Target: a thioredoxin-like fold domain-containing protein from the Terrabacteria group, numbered from the first residue shown: MGLFGKKKETIQVGMSAPEVSDARVKILGPGCRKCQALEASVTRALAEMGSAEPIEHVTDYAQIAAYSVMSTPALVIDGAVVSSGTVLDVEEVKTLLRQKLQAPK
Starting design: a nanobody, numbered straight along its chain rather than by an antibody scheme: EVQLVESGGGLVQAGGSLGLSCSASGLTYPILIWGWYRQAPGKQREFVARIVDSGRTRYADTVKGRFTISRDNAKNTVYLQMNSLKPEDTAVYYCSSLDSAFETYWGQGTLVTVSS

The predicted pose of the binder on its target:
Amino acid sequence: MGLFGKKKETIQVGMSAPEVSDARVKILGPGCRKCQALEASVTRALAEMGSAEPIEHVTDYAQIAAYSVMSTPALVIDGAVVSSGTVLDVEEVKTLLRQKLQAPK
Amino acid sequence: EVQLVESGGGLVQAGGSLGLSCSASGLTYPILIWGWYRQAPGKQREFVARIVDSGRTRYADTVKGRFTISRDNAKNTVYLQMNSLKPEDTAVYYCSSLDSAFETYWGQGTLVTVSS
């Protein structure tokens, strides 16, 4: 019986099938070259700042449309679209992240 | 309301120079990033230059070495000095800004025509 993976199944790594992350930092776009370049910039910026903030990459067209962006890739920080149709470099992204990560409400 | 106003556009011969400026009025929050973009007839708007609050700059490859972006925070103004202009630089130039509350603003654009 060995089973068919069953047991583990119910396993605990705390993973859920659906995307449950509502990250503060999101990249909107279908995975194009510019989208990948923007993700690389954001990843590097977070690393250089020592931040563990997760990045959510939203590729579903219906979800992207909810942000009312005119072009992809788009960068969203705390619900605000801070760029669209362009690729920010590492230092530009750090400027935006410093503002949000350091500012209290 | 926040208003961005560009000035300095016009007609210039190839090889010439032109300086653009863009001033913001009505700001509630400081500007984090100023940018210049341009749109030639029949083409998509493209990035030209950006400058962040620390003063670090970035340029599109097509203008690097010829254009210089700068900012004067006391005047809430961004500048674009364009040297060695080419007919391919003919476009409507737009300034853009993102403030510290993450609101984006755009100017109305100023036409730059570079004749050969």

Everything said here about structure and binding comes from a computer model; it is plausible, but no experiment has checked it.

### Step 1: Leu32 to isoleucine

**Problem:** Leu32 sits in CDR1 of the binder and rests against the target's Gln99. The starting design is the first template, meaning the best design so far. Does isoleucine in place of Leu32 leave binding unchanged?

**Solution:** No, predicted binding goes down, and by a lot. The template stays as it is. The model no longer finds a placement it trusts, so there are no new contacts to read. The two side chains match in size and greasiness and differ only in branching, so the contacts don't really explain so large a drop.

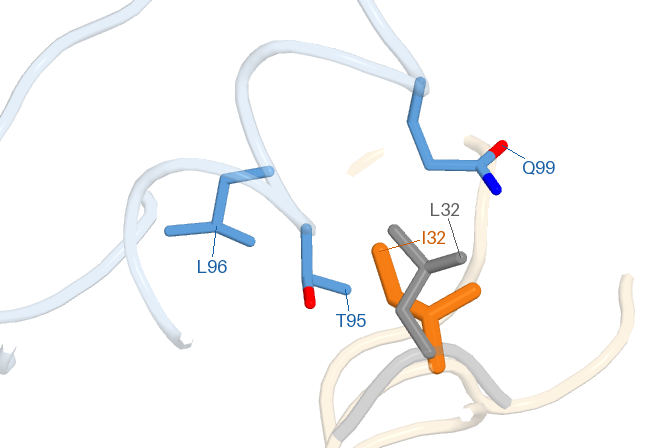
Isoleucine in place of Leu32, near the target's Thr95, Leu96 and Gln99, with the old side chain in gray, the new one in orange and the target in blue. Dashes in these pictures mark polar contacts in a single prediction; the text counts only contacts that most of the models share.

### Step 2: Arg58 to glycine

**Problem:** Arg58, in CDR2, forms salt bridges with the target's Asp89 and Glu92, packs against Asp89, and hydrogen-bonds to the backbone of Val87. How would you describe the impact of glycine in place of Arg58 on binding?

**Solution:** Strongly negative, most likely. The template is kept. Glycine has no side chain to make any of those contacts, and the complex is no longer modelled with confidence. Losing a positive charge that faces two acidic residues is the probable cause.

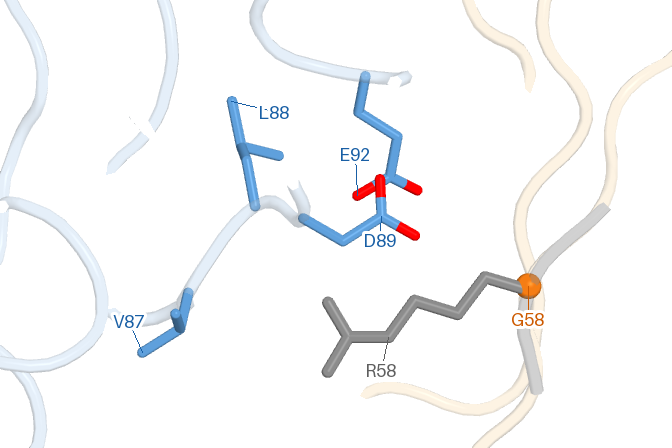
Glycine in place of Arg58, laid onto the template's pose, with the target's Val87, Leu88, Asp89 and Glu92.

### Step 3: Arg58 to glutamine

**Problem:** The same arginine, with the same contacts to Val87, Asp89 and Glu92, now gives way to a side chain that is polar but uncharged. How should the variant with glutamine in place of Arg58 be ranked against the template in binding the target?

**Solution:** Far below the template, by the model's estimate, so this replacement is dropped. No reliable pose comes back. Glutamine can still hydrogen-bond, but it cannot form a salt bridge, which again suggests that the charge matters here.

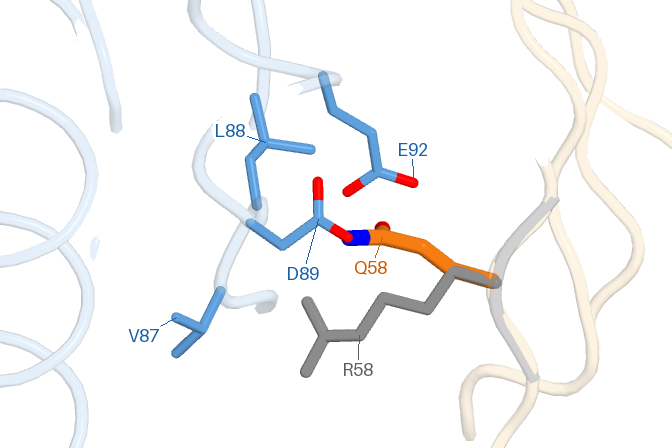
Glutamine in place of Arg58, laid onto the template's pose, with the target's Val87, Leu88, Asp89 and Glu92.

### Step 4: Ser100 to tyrosine

**Problem:** Ser100 is a small residue in CDR3 that sits against the target's Gln99. What's the binding verdict on tyrosine in place of Ser100?

**Solution:** Unfavorable: much weaker binding is predicted, and the template carries on unchanged. The model can't place the variant convincingly. Tyrosine is far larger than serine, so crowding is a reasonable guess, though no contact shows it directly.

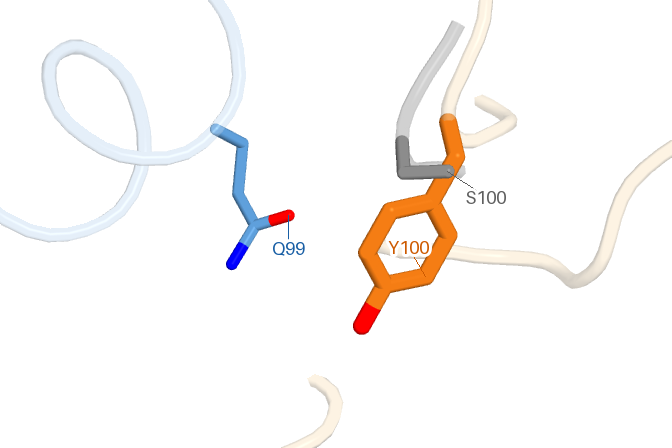
Tyrosine in place of Ser100, beside the target's Gln99.

### Step 5: Phe102 to threonine

**Problem:** Phe102, in CDR3, has the broadest set of contacts in the binder. It packs against the target's Ile77, Ala80, Val82, Leu96, Gln99 and Lys100. Is binding lost with threonine in place of Phe102?

**Solution:** Yes, binding is expected to decline. The drop is clear, though not among the steepest, and the template stays. The model has no dependable pose for the variant. Threonine is small and has no aromatic ring, so it probably can't cover the same greasy surface.

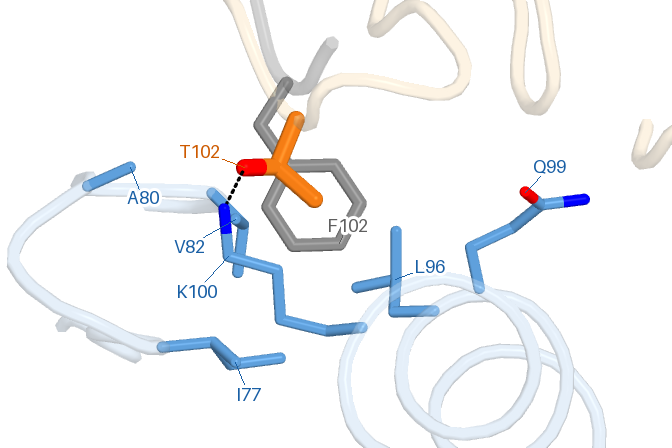
Threonine in place of Phe102, with the target's Ile77, Ala80, Val82, Leu96, Gln99 and Lys100.

### Step 6: Arg50 to lysine

**Problem:** Arg50, in CDR2, hydrogen-bonds to the target's Thr86 and to the backbone of Val87, packs against Leu88 and Glu92, and forms a salt bridge with Glu92. Lysine keeps the positive charge. Would lysine in place of Arg50 help or hurt the interaction with the target?

**Solution:** Hurt, and badly, according to the model. The template remains. The predicted arrangement falls apart even though the charge is kept. Arginine can hydrogen-bond through more groups than lysine can, which may be what lets it serve several partners at once.

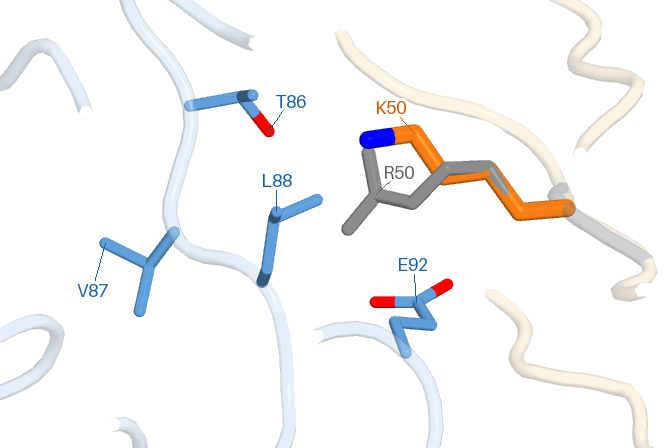
Lysine in place of Arg50, laid onto the template's pose, with the target's Thr86, Val87, Leu88 and Glu92.

### Step 7: Leu98 to methionine

**Problem:** Leu98, in CDR3, packs against Val82 and Leu96 of the target, both greasy residues. Does methionine in place of Leu98 leave binding unchanged?

**Solution:** No, binding is predicted to go down sharply, and the replacement is not kept. No trustworthy pose emerges. Methionine is also greasy and of similar size, so loss of hydrophobic character isn't the answer. Its longer, more flexible chain may suit the spot less well.

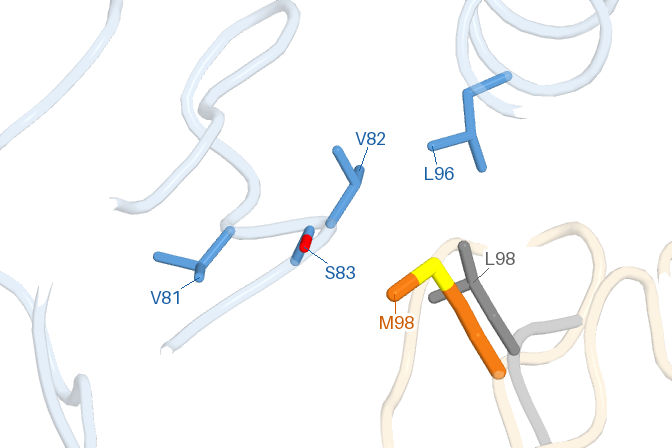
Methionine in place of Leu98, with the target's Val81, Val82, Ser83 and Leu96.

### Step 8: Arg50 to glutamine

**Problem:** Back to Arg50, which joins Thr86, the Val87 backbone, Leu88 and Glu92 on the target. How would you describe the impact of glutamine in place of Arg50 on binding?

**Solution:** Heavily negative, most likely. The template is untouched. Once more the model can't settle on a pose. Glutamine is shorter and has no charge to pair with Glu92. As lysine fared badly too, both the charge and arginine's extra hydrogen-bonding capacity seem to count.

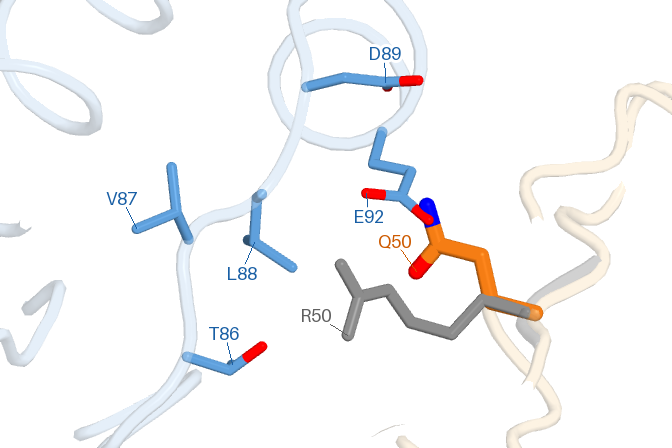
Glutamine in place of Arg50, laid onto the template's pose, with the target's Thr86, Val87, Leu88, Asp89 and Glu92.

### Step 9: Ser100 to glutamate

**Problem:** Ser100 still rests against the target's Gln99. Glutamate is longer and brings a negative charge. How should the variant with glutamate in place of Ser100 be ranked against the template in binding the target?

**Solution:** About level with the template, the model suggests. With no real gain, serine stays. Glu100 still packs against Gln99, and its backbone now hydrogen-bonds to the same residue. Gln99 is polar and uncharged, so a polar neighbor is plausibly acceptable to it.

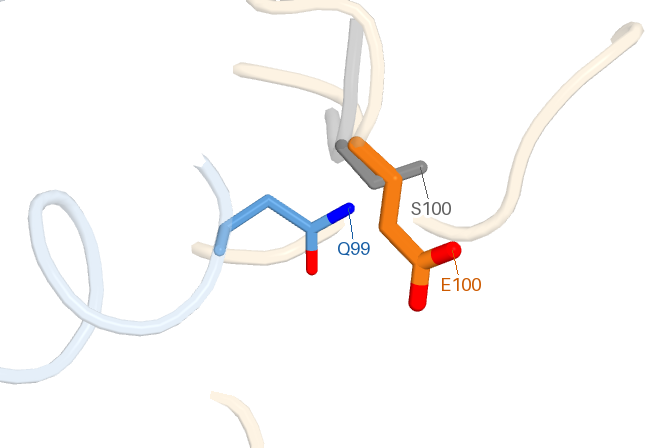
Glutamate in place of Ser100, beside the target's Gln99.

### Step 10: Ser100 to isoleucine

**Problem:** At the same CDR3 position, next to the target's Gln99, a greasy, branched side chain takes serine's place. What's the binding verdict on isoleucine in place of Ser100?

**Solution:** Unfavorable: binding is computed to be much weaker, and the template goes forward as before. The variant has no credible modelled pose. Isoleucine can't hydrogen-bond through its side chain, so it is probably a poor match for polar Gln99.

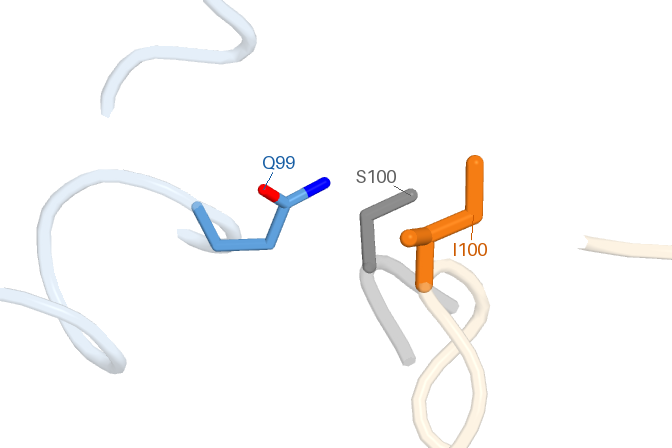
Isoleucine in place of Ser100, beside the target's Gln99.

### Step 11: Leu32 to phenylalanine

**Problem:** Leu32, in CDR1, packs against the target's Gln99. Phenylalanine is also greasy, but larger and aromatic. Is binding lost with phenylalanine in place of Leu32?

**Solution:** Yes, a large decline is predicted, so leucine is retained. The model gives no firm placement. The added bulk may not fit. Isoleucine, with no added bulk, did just as poorly, so size can't be the whole story here.

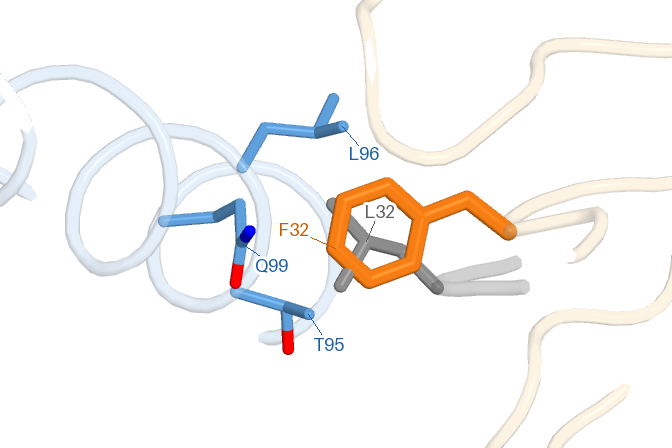
Phenylalanine in place of Leu32, near the target's Thr95, Leu96 and Gln99.

### Step 12: Phe102 to glutamine

**Problem:** Phe102 covers the target's Ile77, Ala80, Val82, Leu96, Gln99 and Lys100. Would glutamine in place of Phe102 help or hurt the interaction with the target?

**Solution:** Hurt, by a large margin in the model's view. Phenylalanine stays in the template. The variant's pose can't be relied on. A polar side chain is likely a bad partner for a surface made mostly of greasy residues.

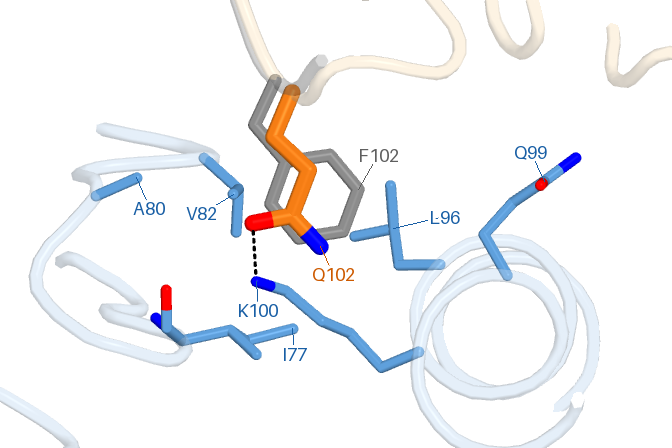
Glutamine in place of Phe102, with the target's Ile77, Ala80, Val82, Leu96, Gln99 and Lys100.

### Step 13: Arg58 to histidine

**Problem:** Arg58 pairs with Asp89 and Glu92 on the target and hydrogen-bonds to the Val87 backbone. Histidine is shorter and mostly uncharged at neutral pH. Does histidine in place of Arg58 leave binding unchanged?

**Solution:** No, binding is forecast to fall steeply, and the template is kept. The model loses its confident pose. As with glycine and glutamine, the likely common thread is the loss of a full, dependable positive charge.

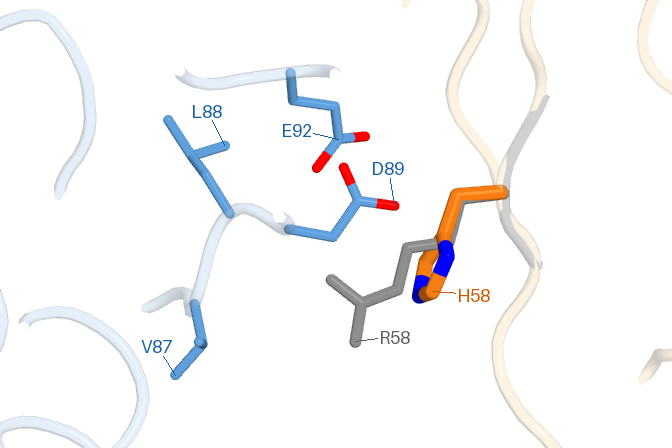
Histidine in place of Arg58, laid onto the template's pose, with the target's Val87, Leu88, Asp89 and Glu92.

### Step 14: Arg56 to tyrosine

**Problem:** Arg56, in CDR2, forms a salt bridge with the target's Asp89 and packs against Glu91. How would you describe the impact of tyrosine in place of Arg56 on binding?

**Solution:** Strongly positive, most likely. This variant becomes the new template. Tyr56 hydrogen-bonds to Asp89 and packs against Asp89, Glu91 and Glu92. Elsewhere, Ser100 trades its packing on Gln99 for a backbone hydrogen bond to it, and Arg58 loses its salt bridge with Asp89. The aromatic ring's wider contact probably outweighs the lost charge.

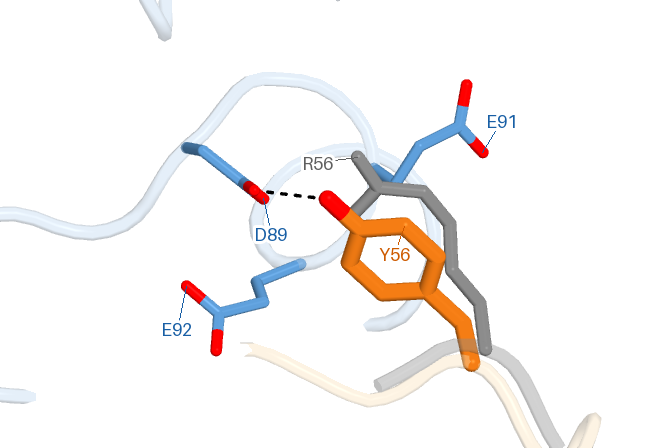
Tyrosine in place of Arg56, with the target's Asp89, Glu91 and Glu92.

### Step 15: Val52 to phenylalanine

**Problem:** In the new template, which carries Tyr56, the CDR2 residue Val52 packs against Glu92 and Thr95 of the target. How should the variant with phenylalanine in place of Val52 be ranked against the template in binding the target?

**Solution:** Far below the template, on the model's reckoning, so valine stays. No solid pose is recovered. Phenylalanine is much bulkier than valine, and there may be no room for it.

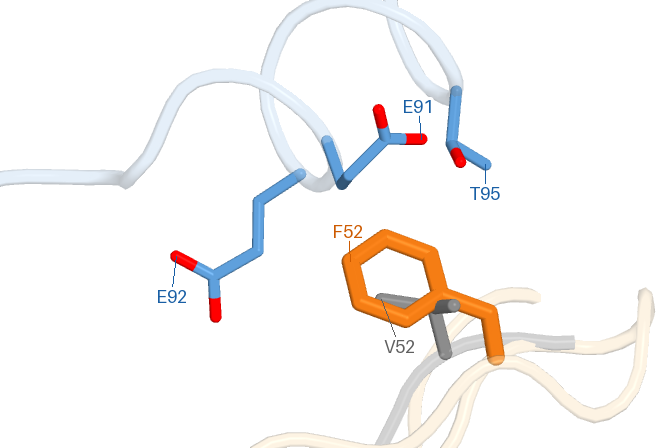
Phenylalanine in place of Val52, with the target's Glu91, Glu92 and Thr95.

### Step 16: Leu32 to serine

**Problem:** Leu32 packs against the target's Gln99, as it did in the starting design. Serine is smaller and polar. What's the binding verdict on serine in place of Leu32?

**Solution:** Unfavorable: much weaker binding is predicted, and the Tyr56 template holds. Here the contacts can be read. Ser32 hydrogen-bonds to Gln99, while the backbone hydrogen bond from Ser100 to that same residue disappears. The new bond apparently doesn't make up for leucine's lost greasy bulk.

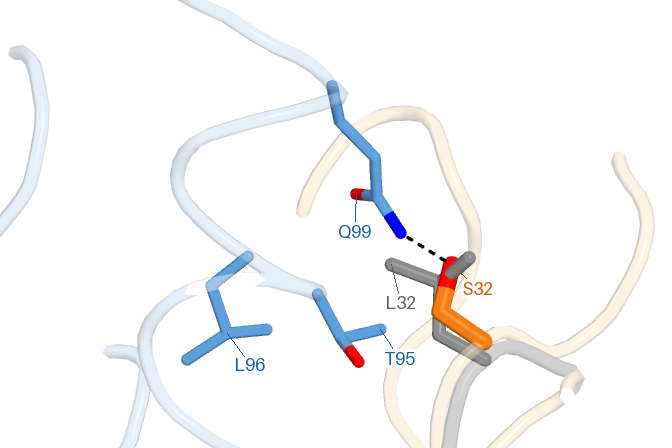
Serine in place of Leu32, near the target's Thr95, Leu96 and Gln99.

### Step 17: Leu98 to isoleucine

**Problem:** In the current template, Leu98 of CDR3 packs against the target's Val82. Is binding lost with isoleucine in place of Leu98?

**Solution:** No, it's predicted to be gained, by a clear margin, and the variant becomes the template. Ile98 packs against both Val82 and Leu96. Elsewhere, Ile33 adds packing on Thr95, Arg58 regains its salt bridge with Asp89, and Ser100 packs on Gln99 again. Isoleucine's branched shape probably suits this greasy spot.

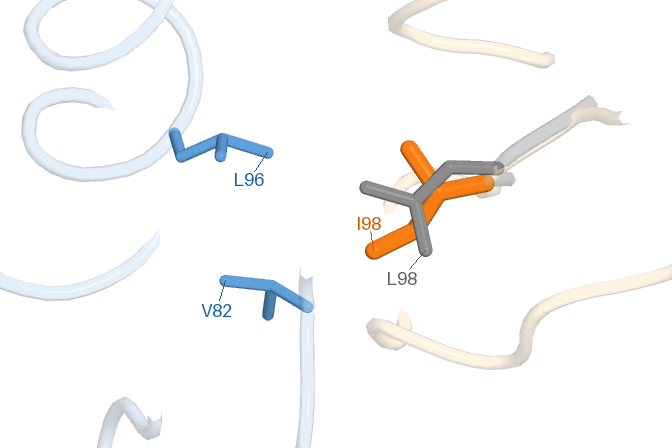
Isoleucine in place of Leu98, with the target's Val82 and Leu96.

### What this target wants from a binder

The best design overall carries two replacements, Tyr56 and Ile98. It is predicted to bind far better than the starting design, with moderate confidence in its modelled interface.
Final design: EVQLVESGGGLVQAGGSLGLSCSASGLTYPILIWGWYRQAPGKQREFVARIVDSGYTRYADTVKGRFTISRDNAKNTVYLQMNSLKPEDTAVYYCSSIDSAFETYWGQGTLVTVSS

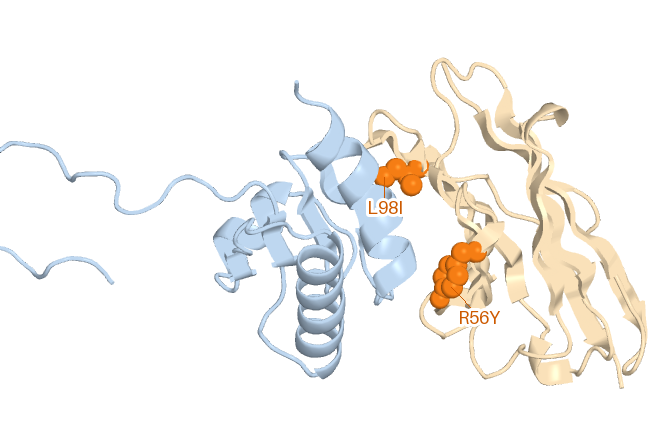
The whole final complex, with the target in pale blue, the binder in pale orange, and the side chains that differ from the starting design as orange spheres.

The predictions favor a binder that meets two kinds of surface. The first is acidic: Asp89, Glu91 and Glu92 of the target. Arginine is favored at positions 50 and 58, where every substitute tried did much worse. At position 50 even lysine fell short, so charge alone seems insufficient. Position 56 favors tyrosine over arginine, so not every residue facing this patch has to be charged.

The second surface is greasy: Ile77, Ala80, Val82 and Leu96. Position 102 favors a large aromatic side chain, and both smaller or polar substitutes lost ground. Position 98 favors a branched, greasy one. Isoleucine did well there and methionine poorly, though the two were tried on different templates.

Around Gln99, leucine is favored at position 32 over isoleucine, phenylalanine and serine, for reasons the contacts only partly explain. Position 100 accepts serine or glutamate, while tyrosine and isoleucine are best avoided. At position 52, valine looks safer than phenylalanine, on the strength of a single comparison.